Biochemist: The target is hydroxyacylglutathione hydrolase from Bdelloidea: MRIRHFLAFEDNYMYLISDEKTLECALVDPAEPDKLVEVIRTEGLKLTTVLTTHHHGDHAGGNNRLLRLMGAANGRIKVTGADPSLQGLNYRVKDNEKIKIGDIEVTCLLTPCHTAGHVCYLVTDGHEQAVFTGDTLFSAGCGLFFEGTAAQMQSSLKKLAQLDPKTLVYCGHEYTKENMVFAVIVEPDNPDVRAKEASLTSVNIPSTIGDELKFNPFMRTDQPNVQKFVGTHDPVECMAKLREERNKY

The starting minibinder is: MRLERVREEEIVKLLVEVVGGDVLEVKMRAFPNRLDVWAEVEGGSLTEREAFRLFKLIRRFLRRNYGLEVERIRVAYENGRNYIRVEV

In silico complex, binder last:
């Protein structure tokens, strides 16, 4: 499989996932769809699926325009998500539901907190695995708790932490530099945090689940150094306090 | 501890600096140590970058104009509005 990122607005990531054998493809959160449609047409790809992580306008807000730009093909395009209010939704997914993009398998992972109906999409093609995390997991961070609780974010991130450590992480926004400022404050002596800090560029996707477990403070709520920073040994209370502290940086 | 002196129009100016003309409605409730703000914005929820920019503006505004340091600041989205809670 082939995965490409495209920028939208100031810092959003849209993604194009293609099966190189079948030329079938999917888009993830195509909020500014025009350039994606141009690529799909120029390369002769067949768009079968739109994977929508959540209802926020900078993610789902391009779905109707995408369907219009695709014309007569929009009747055959599956628009997935878990929130019934999603723009263009015609395929409401359940937790652990599997769907296909050509020979690529998609496993839907419900991850409520940033929004109540947030979905992460795990894609598998042979030994290659990637997860599209929207605004639940960022590199070195996590999303604001707009529609959920610290307990929900702790549970949602723990679900992602159980994935194969080599799983590539493609998140919804380029926030890595800002997130790493906080990660260094939380664990200044963590060599993996310092190595990540030193490696930053203008584009910091993909990471891996294994790497996020080494430097992302929100994936490390059970680690003594992170717990010491916020003054609790309870991982859920640690998540709540980390969110509060992050909001001040 | 004088958050009750903060005027709604002052908070509206900060929101307009972040999201411009997309501010549709703002309501505010002020207590001595807490400020509750409900903001309806065209397009719905603030992005994370917009929320953090607003957090910084609120912290700076309160420090400079009221001599107050923010202890906690949170955002949620409910009933079509962004809810910002500021505690000093």
């Amino acid at each position: 499989m082939r995965i490409r990122h495209f920028l939208a607005f100031e810092d959003n990531y849209m993604y194009l996932i293609s099966d190189e054998k079948t030329l079938e493809c999917a888009l993830v959160d195509p909020a500014e769809p025009d350039k994606l449609v141009e690529v799909i047409r120029t390369e002769g790809l067949k768009l079968t699926t739109v994977l929508t992580t959540h209802h926020h306008g900078d993610h789902a807000g391009g779905n109707n325009r995408l369907l219009r730009l695709m014309g007569a093909a929009n009747g055959r395009i599956k628009v997935t998500g878990a929130d019934p209010s999603l723009q263009g939704l015609n395929y409401r997914v359940k937790d652990n539901e599997k769907i296909k993009i050509g020979d690529i398998e998609v496993t839907c992972l419900l991850t409520p907190c940033h929004t109540a109906g947030h979905v992460c999409y795990l894609v598998t093609d042979g030994h290659e695995q990637a997860v599209f995390t929207g605004d639940t997991l960022f590199s070195a961070g996590c999303g604001l708790f707009f529609e959920g609780t610290a307990a929900q974010m702790q549970s949602s991130l723990k679900k992602l932490a159980q994935l194969d450590p080599k799983t590539l992480v493609y998140c919804g926004h380029e926030y890595t530099k800002e997130n790493m400022v906080f990660a260094v404050i939380v664990e200044p002596d963590n060599p993996d945090v310092r190595a990540k800090e030193a490696s930053l560029t203008s584009v910091n996707i993909p990471s891996t689940i294994g790497d996020e477990l080494k430097f992302n403070p929100f994936m490390r709520t059970d680690q003594p150094n992170v717990q010491k920073f916020v003054g609790t040994h309870d991982p859920v209370e640690c998540m709540a306090k980390l969110r509060e502290e992050r909001n001040k940086y | 501890m004088r958050l009750e002196r903060v005027r709604e129009e002052e908070i509206v100016k900060l929101l307009v600096e972040v999201v411009g003309g997309d501010v549709l409605e703002v309501k505010m409730r002020a207590f001595p140590n807490r400020l509750d703000v409900w903001a309806e914005v065209e397009g719905g929820s603030l992005t994370e970058r917009e929320a953090f920019r607003l957090f910084k503006l609120i912290r700076r505004f309160l420090r400079r104009n009221y001599g107050l340091e923010v202890e906690r600041i949170r955002v949620a989205y409910e009933n079509g509005r962004n809810y910002i809670r500021v505690e000093v």

Structural biologist: Every structure and effect on binding here is a computed estimate, not a measurement.

Biochemist: Would Arg49→Ser + Phe55→His in the binder count as affinity-maturing?

Structural biologist: No, predicted affinity erodes sharply. Both sit in helix 2, where Arg49 forms salt bridges with the target's Glu10, Asp11 and Glu178, and Phe55 rests against its Asn247. The mutant cannot be placed reliably, perhaps because serine lacks the reach and charge for that acidic patch.

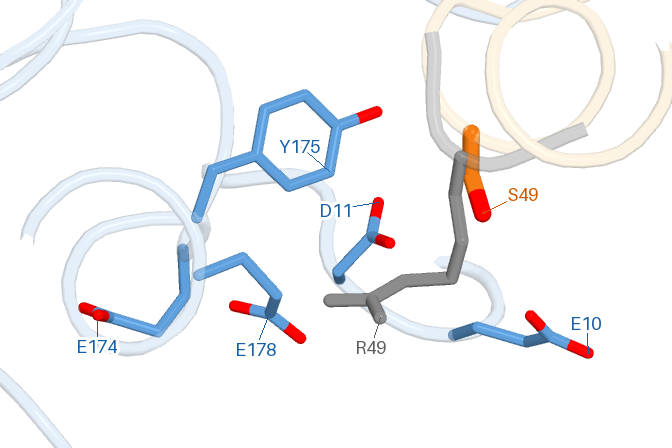
Arg49→Ser near target Glu10, Asp11 and Glu178, with the old side chain gray, the new orange and target residues blue. Only one of the repeated predictions is pictured each time, with dashes for its possible hydrogen bonds; the description keeps to bonds found in a majority of the models.

Biochemist: Does Leu46→Gln + Arg49→Gln + Phe52→Gln + Arg59→Glu gain affinity?

Structural biologist: No, modelled affinity falls steeply, and the binding mode becomes uncertain. The swaps remove Arg49's charge, Phe52's ring beside target Leu144, and the arginine that hydrogen-bonds to target Lys248's backbone. I cannot separate their effects.

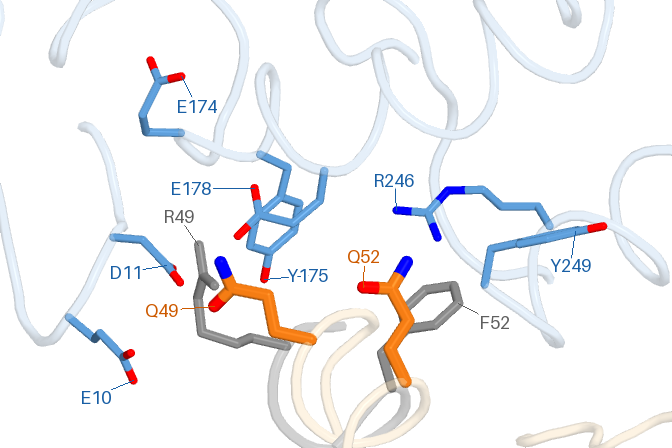
Arg49→Gln and Phe52→Gln, overlaid on the earlier pose, near target Asp11, Glu178 and Arg246.

Biochemist: Does Leu46→Tyr + Phe55→Gln favour binding or disfavour it?

Structural biologist: It strongly disfavours it in the prediction. Tyr46, in a loop, meets target Phe146 more fully than leucine does, but Gln55 only grazes the target's Asn247, and binder Phe52 loses Leu144 and Asn247. Weaker helix packing may outweigh the new aromatic contact.

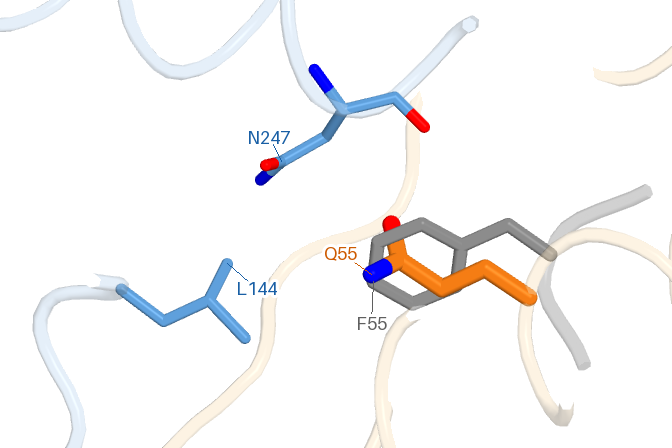
Phe55→Gln beside target Leu144 and Asn247.

Biochemist: Is Arg49→Trp + Tyr77→Thr expected to increase affinity?

Structural biologist: No, a decrease is expected. Tryptophan forfeits the salt bridges and merely brushes target Tyr175. Thr77, in strand 3, keeps the backbone hydrogen bond to target Phe146 but loses the ring's packing, and binder Ser45 lets go of target His56.

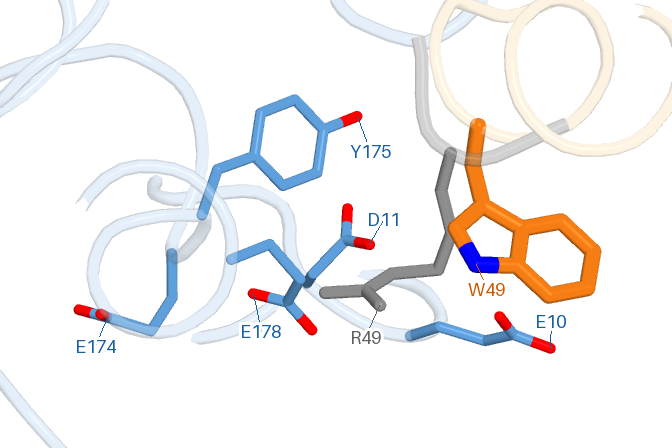
Arg49→Trp near target Asp11, Tyr175 and Glu178.

Biochemist: Would Glu48→Asp + Ala76→Arg mature affinity?

Structural biologist: Yes, predicted affinity rises greatly, making this the best design so far. The shorter Asp48 in helix 2 retains the hydrogen bond to target Leu144's backbone, despite lying near the like-charged Asp135. Arg76 reaches from strand 3 to the backbone of target Gly148, a hydrogen bond alanine's side chain cannot make. Either swap could be responsible.

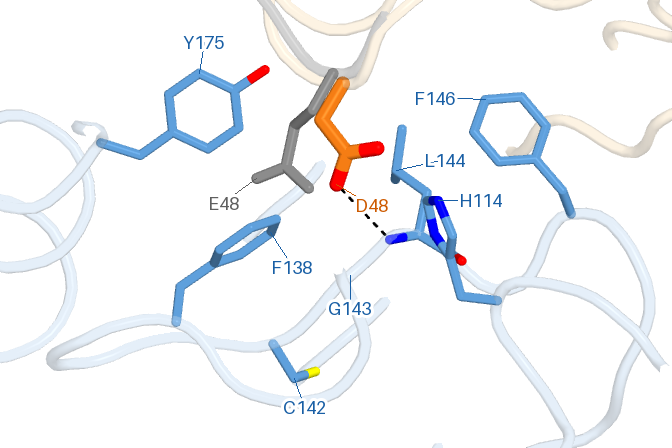
Glu48→Asp near target His114, Leu144 and Tyr175.

Biochemist: Building on that, is Phe52→Arg + Arg59→Val + Glu71→Lys + Val75→Ile a gain in affinity?

Structural biologist: No, computed affinity drops heavily, with no dependable placement. Phe52 and Val75 both lie against target Leu144, while Arg59 and Glu71 hold target Lys248, so the mutant alters two contact regions at once.

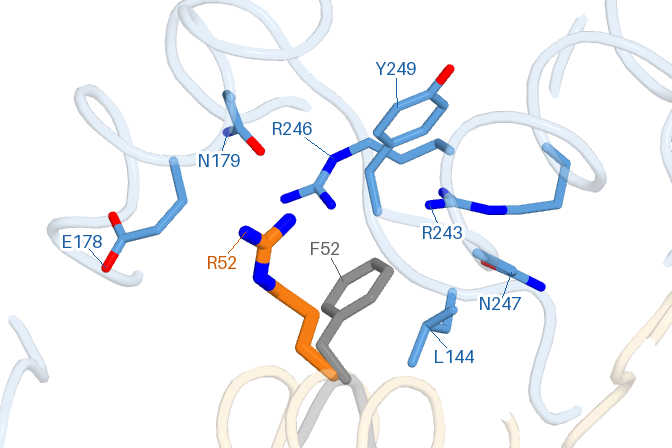
Phe52→Arg, superimposed on the earlier pose, near target Leu144, Arg243 and Arg246.

Biochemist: Which way does Arg59→Val + Arg74→Thr push binding?

Structural biologist: Neither way, the prediction suggests, so we keep the previous design. Valine gives up the hydrogen bond to target Lys248, which therefore seems dispensable. Position 74 only skims target Asn247 with either side chain.

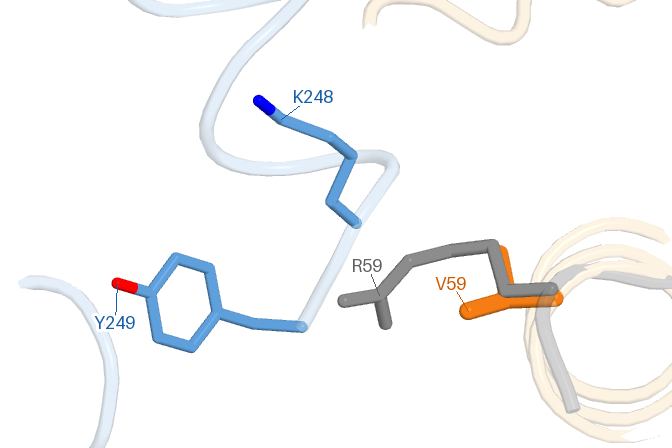
Arg59→Val near target Lys248 and Tyr249.

Biochemist: Should we expect higher affinity from Met1→His + Lys13→Arg + Phe52→Gln + Arg63→Lys?

Structural biologist: Yes, an increase is expected, and this becomes the best design so far. Gln52 trades the ring's packing for a hydrogen bond to target Asn247, and binder Asp48 gains contact with target Phe138. The other swaps make no lasting target contact, so an amide suiting this partly polar spot is a plausible, unproven explanation.

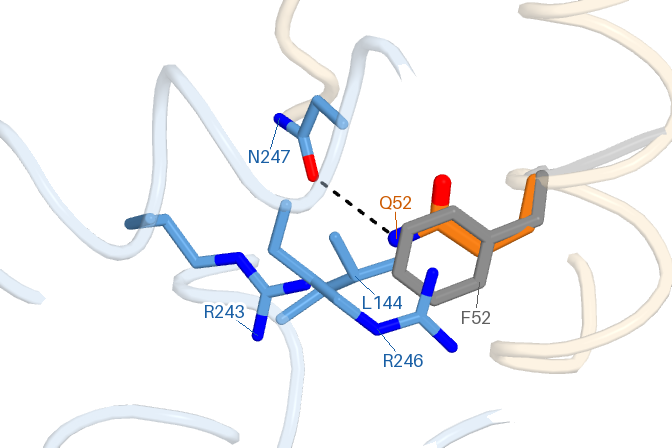
Phe52→Gln near target Leu144, Arg246 and Asn247.

Biochemist: Is Phe55→Leu + Glu71→Lys affinity-maturing?

Structural biologist: No, it erodes modelled affinity. Leu55 still meets target Asn247, and Lys71 keeps the backbone bond to target Lys248, though it brings positive charge toward that lysine. Contacts elsewhere are both gained and lost, including a broken bridge from Arg49 to target Glu10, leaving the cause unclear.

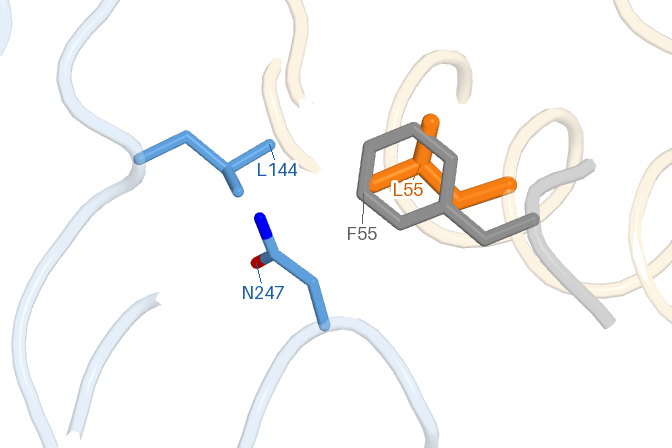
Phe55→Leu next to target Leu144 and Asn247.

Biochemist: Does Gln52→Arg + Arg76→Tyr bring a gain of affinity?

Structural biologist: No, it reduces predicted affinity. Arg52 reaches target Tyr175 but abandons the Asn247 hydrogen bond and approaches the positive Arg246. Tyr76 loses the bond to target Gly148. A new salt bridge from binder Arg74 to target Glu244 apparently fails to compensate.

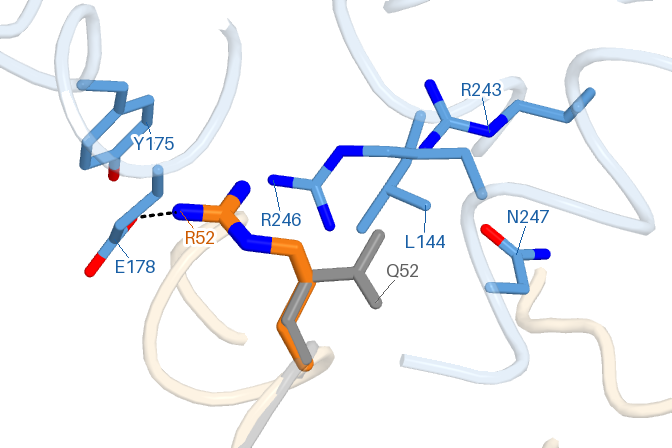
Gln52→Arg near target Tyr175, Arg246 and Asn247.

Biochemist: Is binding favoured or disfavoured by Arg49→Lys + Arg72→Gly + Arg74→Pro + Asn82→Gln?

Structural biologist: Heavily disfavoured in the model, which finds no convincing arrangement. Lysine keeps the charge but may not span the target's acidic patch as arginine's broad guanidinium does. Gly72 removes a side chain touching target Glu244, and glycine and proline could both destabilize strand 3.

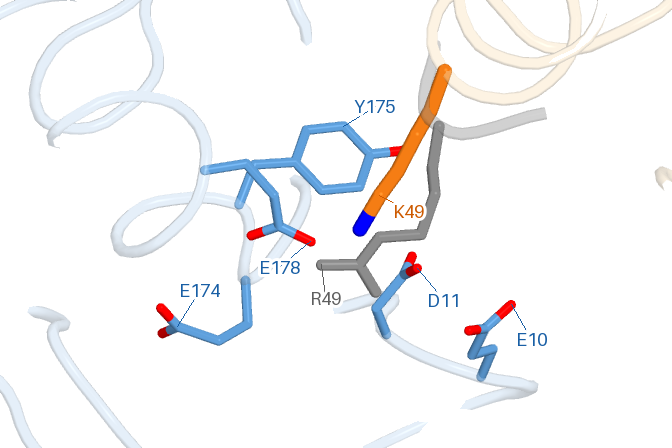
Arg49→Lys, laid over the earlier pose, near target Glu10, Asp11 and Glu178.

Biochemist: Is Ser45→Asp + Thr47→Ser + Asp48→Glu + Tyr77→Phe expected to raise affinity?

Structural biologist: No, a large decrease is expected. Asp45 keeps the loop's hydrogen bond to target His56 but sits near Glu147, where it may be repelled. Glu48 still bonds to target Leu144, and Ser47 stays peripheral. Phe77 loses side-chain contact with target His55 and Phe146, while Gln52's bond to target Asn247 disappears.

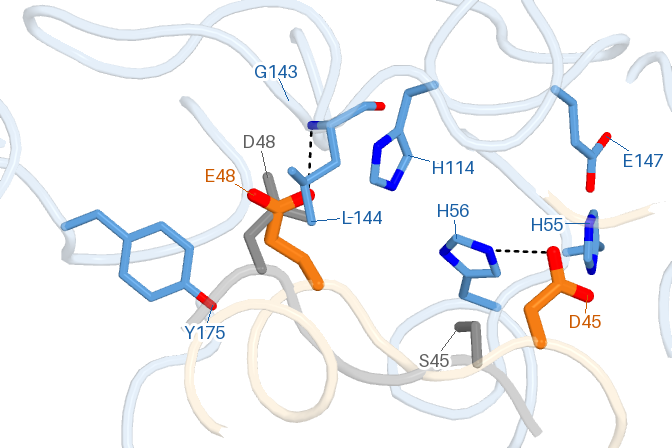
Asp48→Glu and Ser45→Asp near target His56, Leu144 and Glu147.

Biochemist: Would Ala51→Gly + Arg74→Thr be considered a maturing change?

Structural biologist: Yes, it matures predicted affinity and is now the best design so far. Both positions hardly touch the target, before or after. However, binder Leu46, Thr47 and Asp48 settle against target Phe146, Asp58 and His114, respectively, while some other contacts lapse. Removing a methyl from helix 2 may allow this adjustment, but Gly51 is never tested alone.

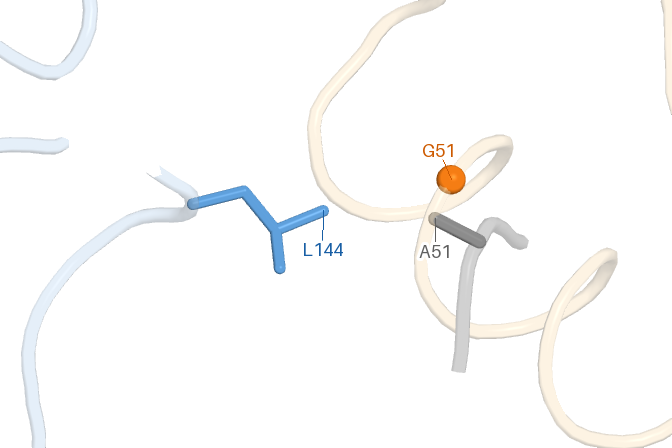
Ala51→Gly beside target Leu144.

Biochemist: Is Gln52→Arg + Phe55→Leu + Arg59→Val + Arg76→Lys a gain-of-affinity combination?

Structural biologist: No, computed affinity is about unchanged, so it is not kept. Arg52 bonds to target Cys142 and Asn179 and pairs with Glu178, but nears the positive Arg243 and Arg246, while binder Arg49 loses Glu178. Leu55 and Val59 shed contacts, and Lys76 bonds to the backbone of target Phe145 and Gly148. Gains and losses may cancel.

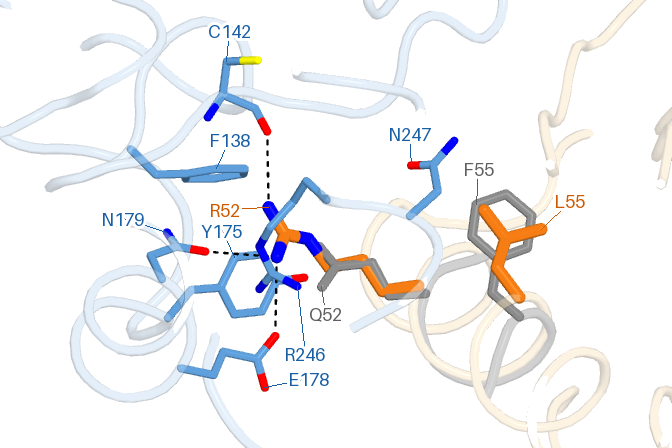
Gln52→Arg and Phe55→Leu near target Glu178, Arg246 and Asn247.

Biochemist: Does Gln52→Leu + Arg72→Leu favour binding or disfavour it?

Structural biologist: It disfavours predicted binding substantially. Leu52 shifts from the target's nonpolar Leu144 to its polar Arg246 and Asn247, and Leu72 cannot keep the salt bridge with target Glu244. Both plausibly mismatch their surroundings, and the contacts just gained by binder residues 46 to 48 vanish.

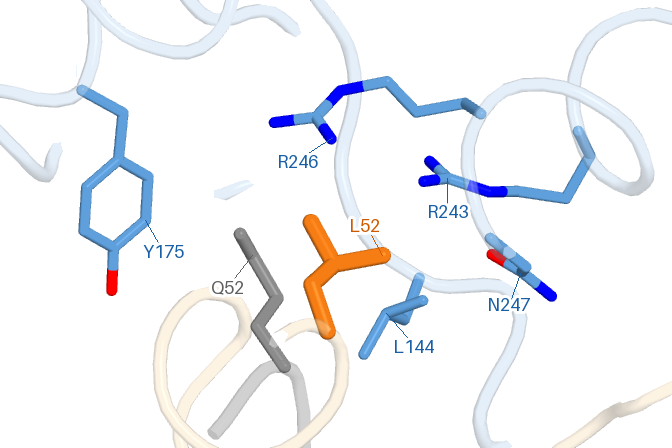
Gln52→Leu near target Leu144, Arg246 and Asn247.

Biochemist: Is an affinity increase expected from Arg59→Lys + Glu71→Asp?

Structural biologist: No, a steep decrease is expected. Both residues lose target Lys248, and the binder shifts, pulling Asp48 off target Leu144 and Phe55 off Asn247. Since valine at 59 can be tolerated, I suspect Asp71 or the combination.

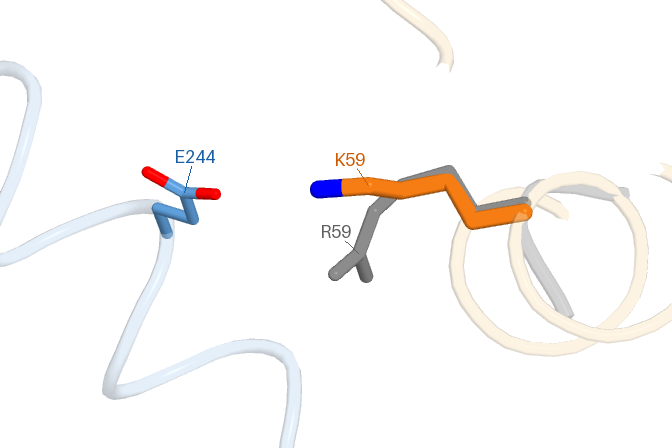
Arg59→Lys near target Glu244, with the old binder laid onto the new pose.

Biochemist: Which design comes out best overall?

Structural biologist: The one carrying Met1→His + Lys13→Arg + Glu48→Asp + Ala51→Gly + Phe52→Gln + Arg63→Lys + Arg74→Thr + Ala76→Arg. It is predicted to bind far better than the start, with a confidently modelled interface.

Its sequence is: HRLERVREEEIVRLLVEVVGGDVLEVKMRAFPNRLDVWAEVEGGSLTDREGQRLFKLIRRFLKRNYGLEVERITVRYENGRNYIRVEV

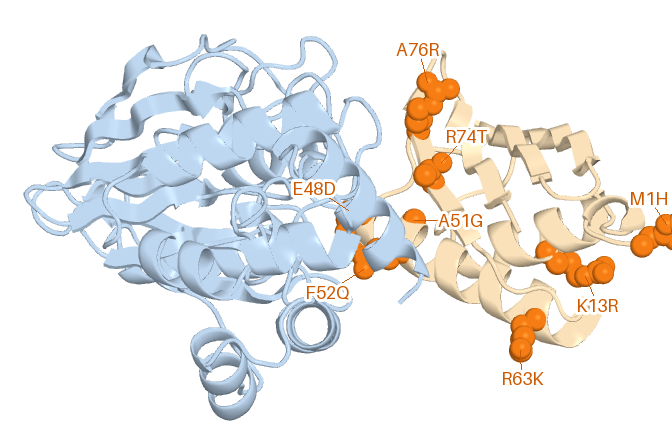
The final complex, with the target pale blue, the binder pale orange and side chains differing from the start as orange spheres.

Biochemist: What does this target want from a binder?

Structural biologist: The predictions favour arginine at binder position 49, facing the target's acidic Asp11 and Glu178; every mutant replacing it fares worse, though always alongside other swaps. They favour a short acid at 48 bonding to target Leu144's backbone, and a small, neutral Ser45 bonding to target His56. Binder Leu46, Gln52, Phe55, Val75 and Tyr77 cover the target's hydrophobic Leu144 and Phe146, with polar glutamine suiting the edge of that patch.

Along strand 3, Glu71, Ile73 and Tyr77 make backbone hydrogen bonds to target Lys248, Asn247 and Phe146, and Arg72 pairs with target Glu244. Gly51, Thr74 and Arg76 arrive in improved mutants but end with little direct contact, and Arg59 seems replaceable by valine.

The predictions argue for avoiding an acid at 45, polar replacements at 55, leucines at 52 and 72 together, and strand-breaking residues in strand 3. These lessons all come from combined swaps, so each is an inference.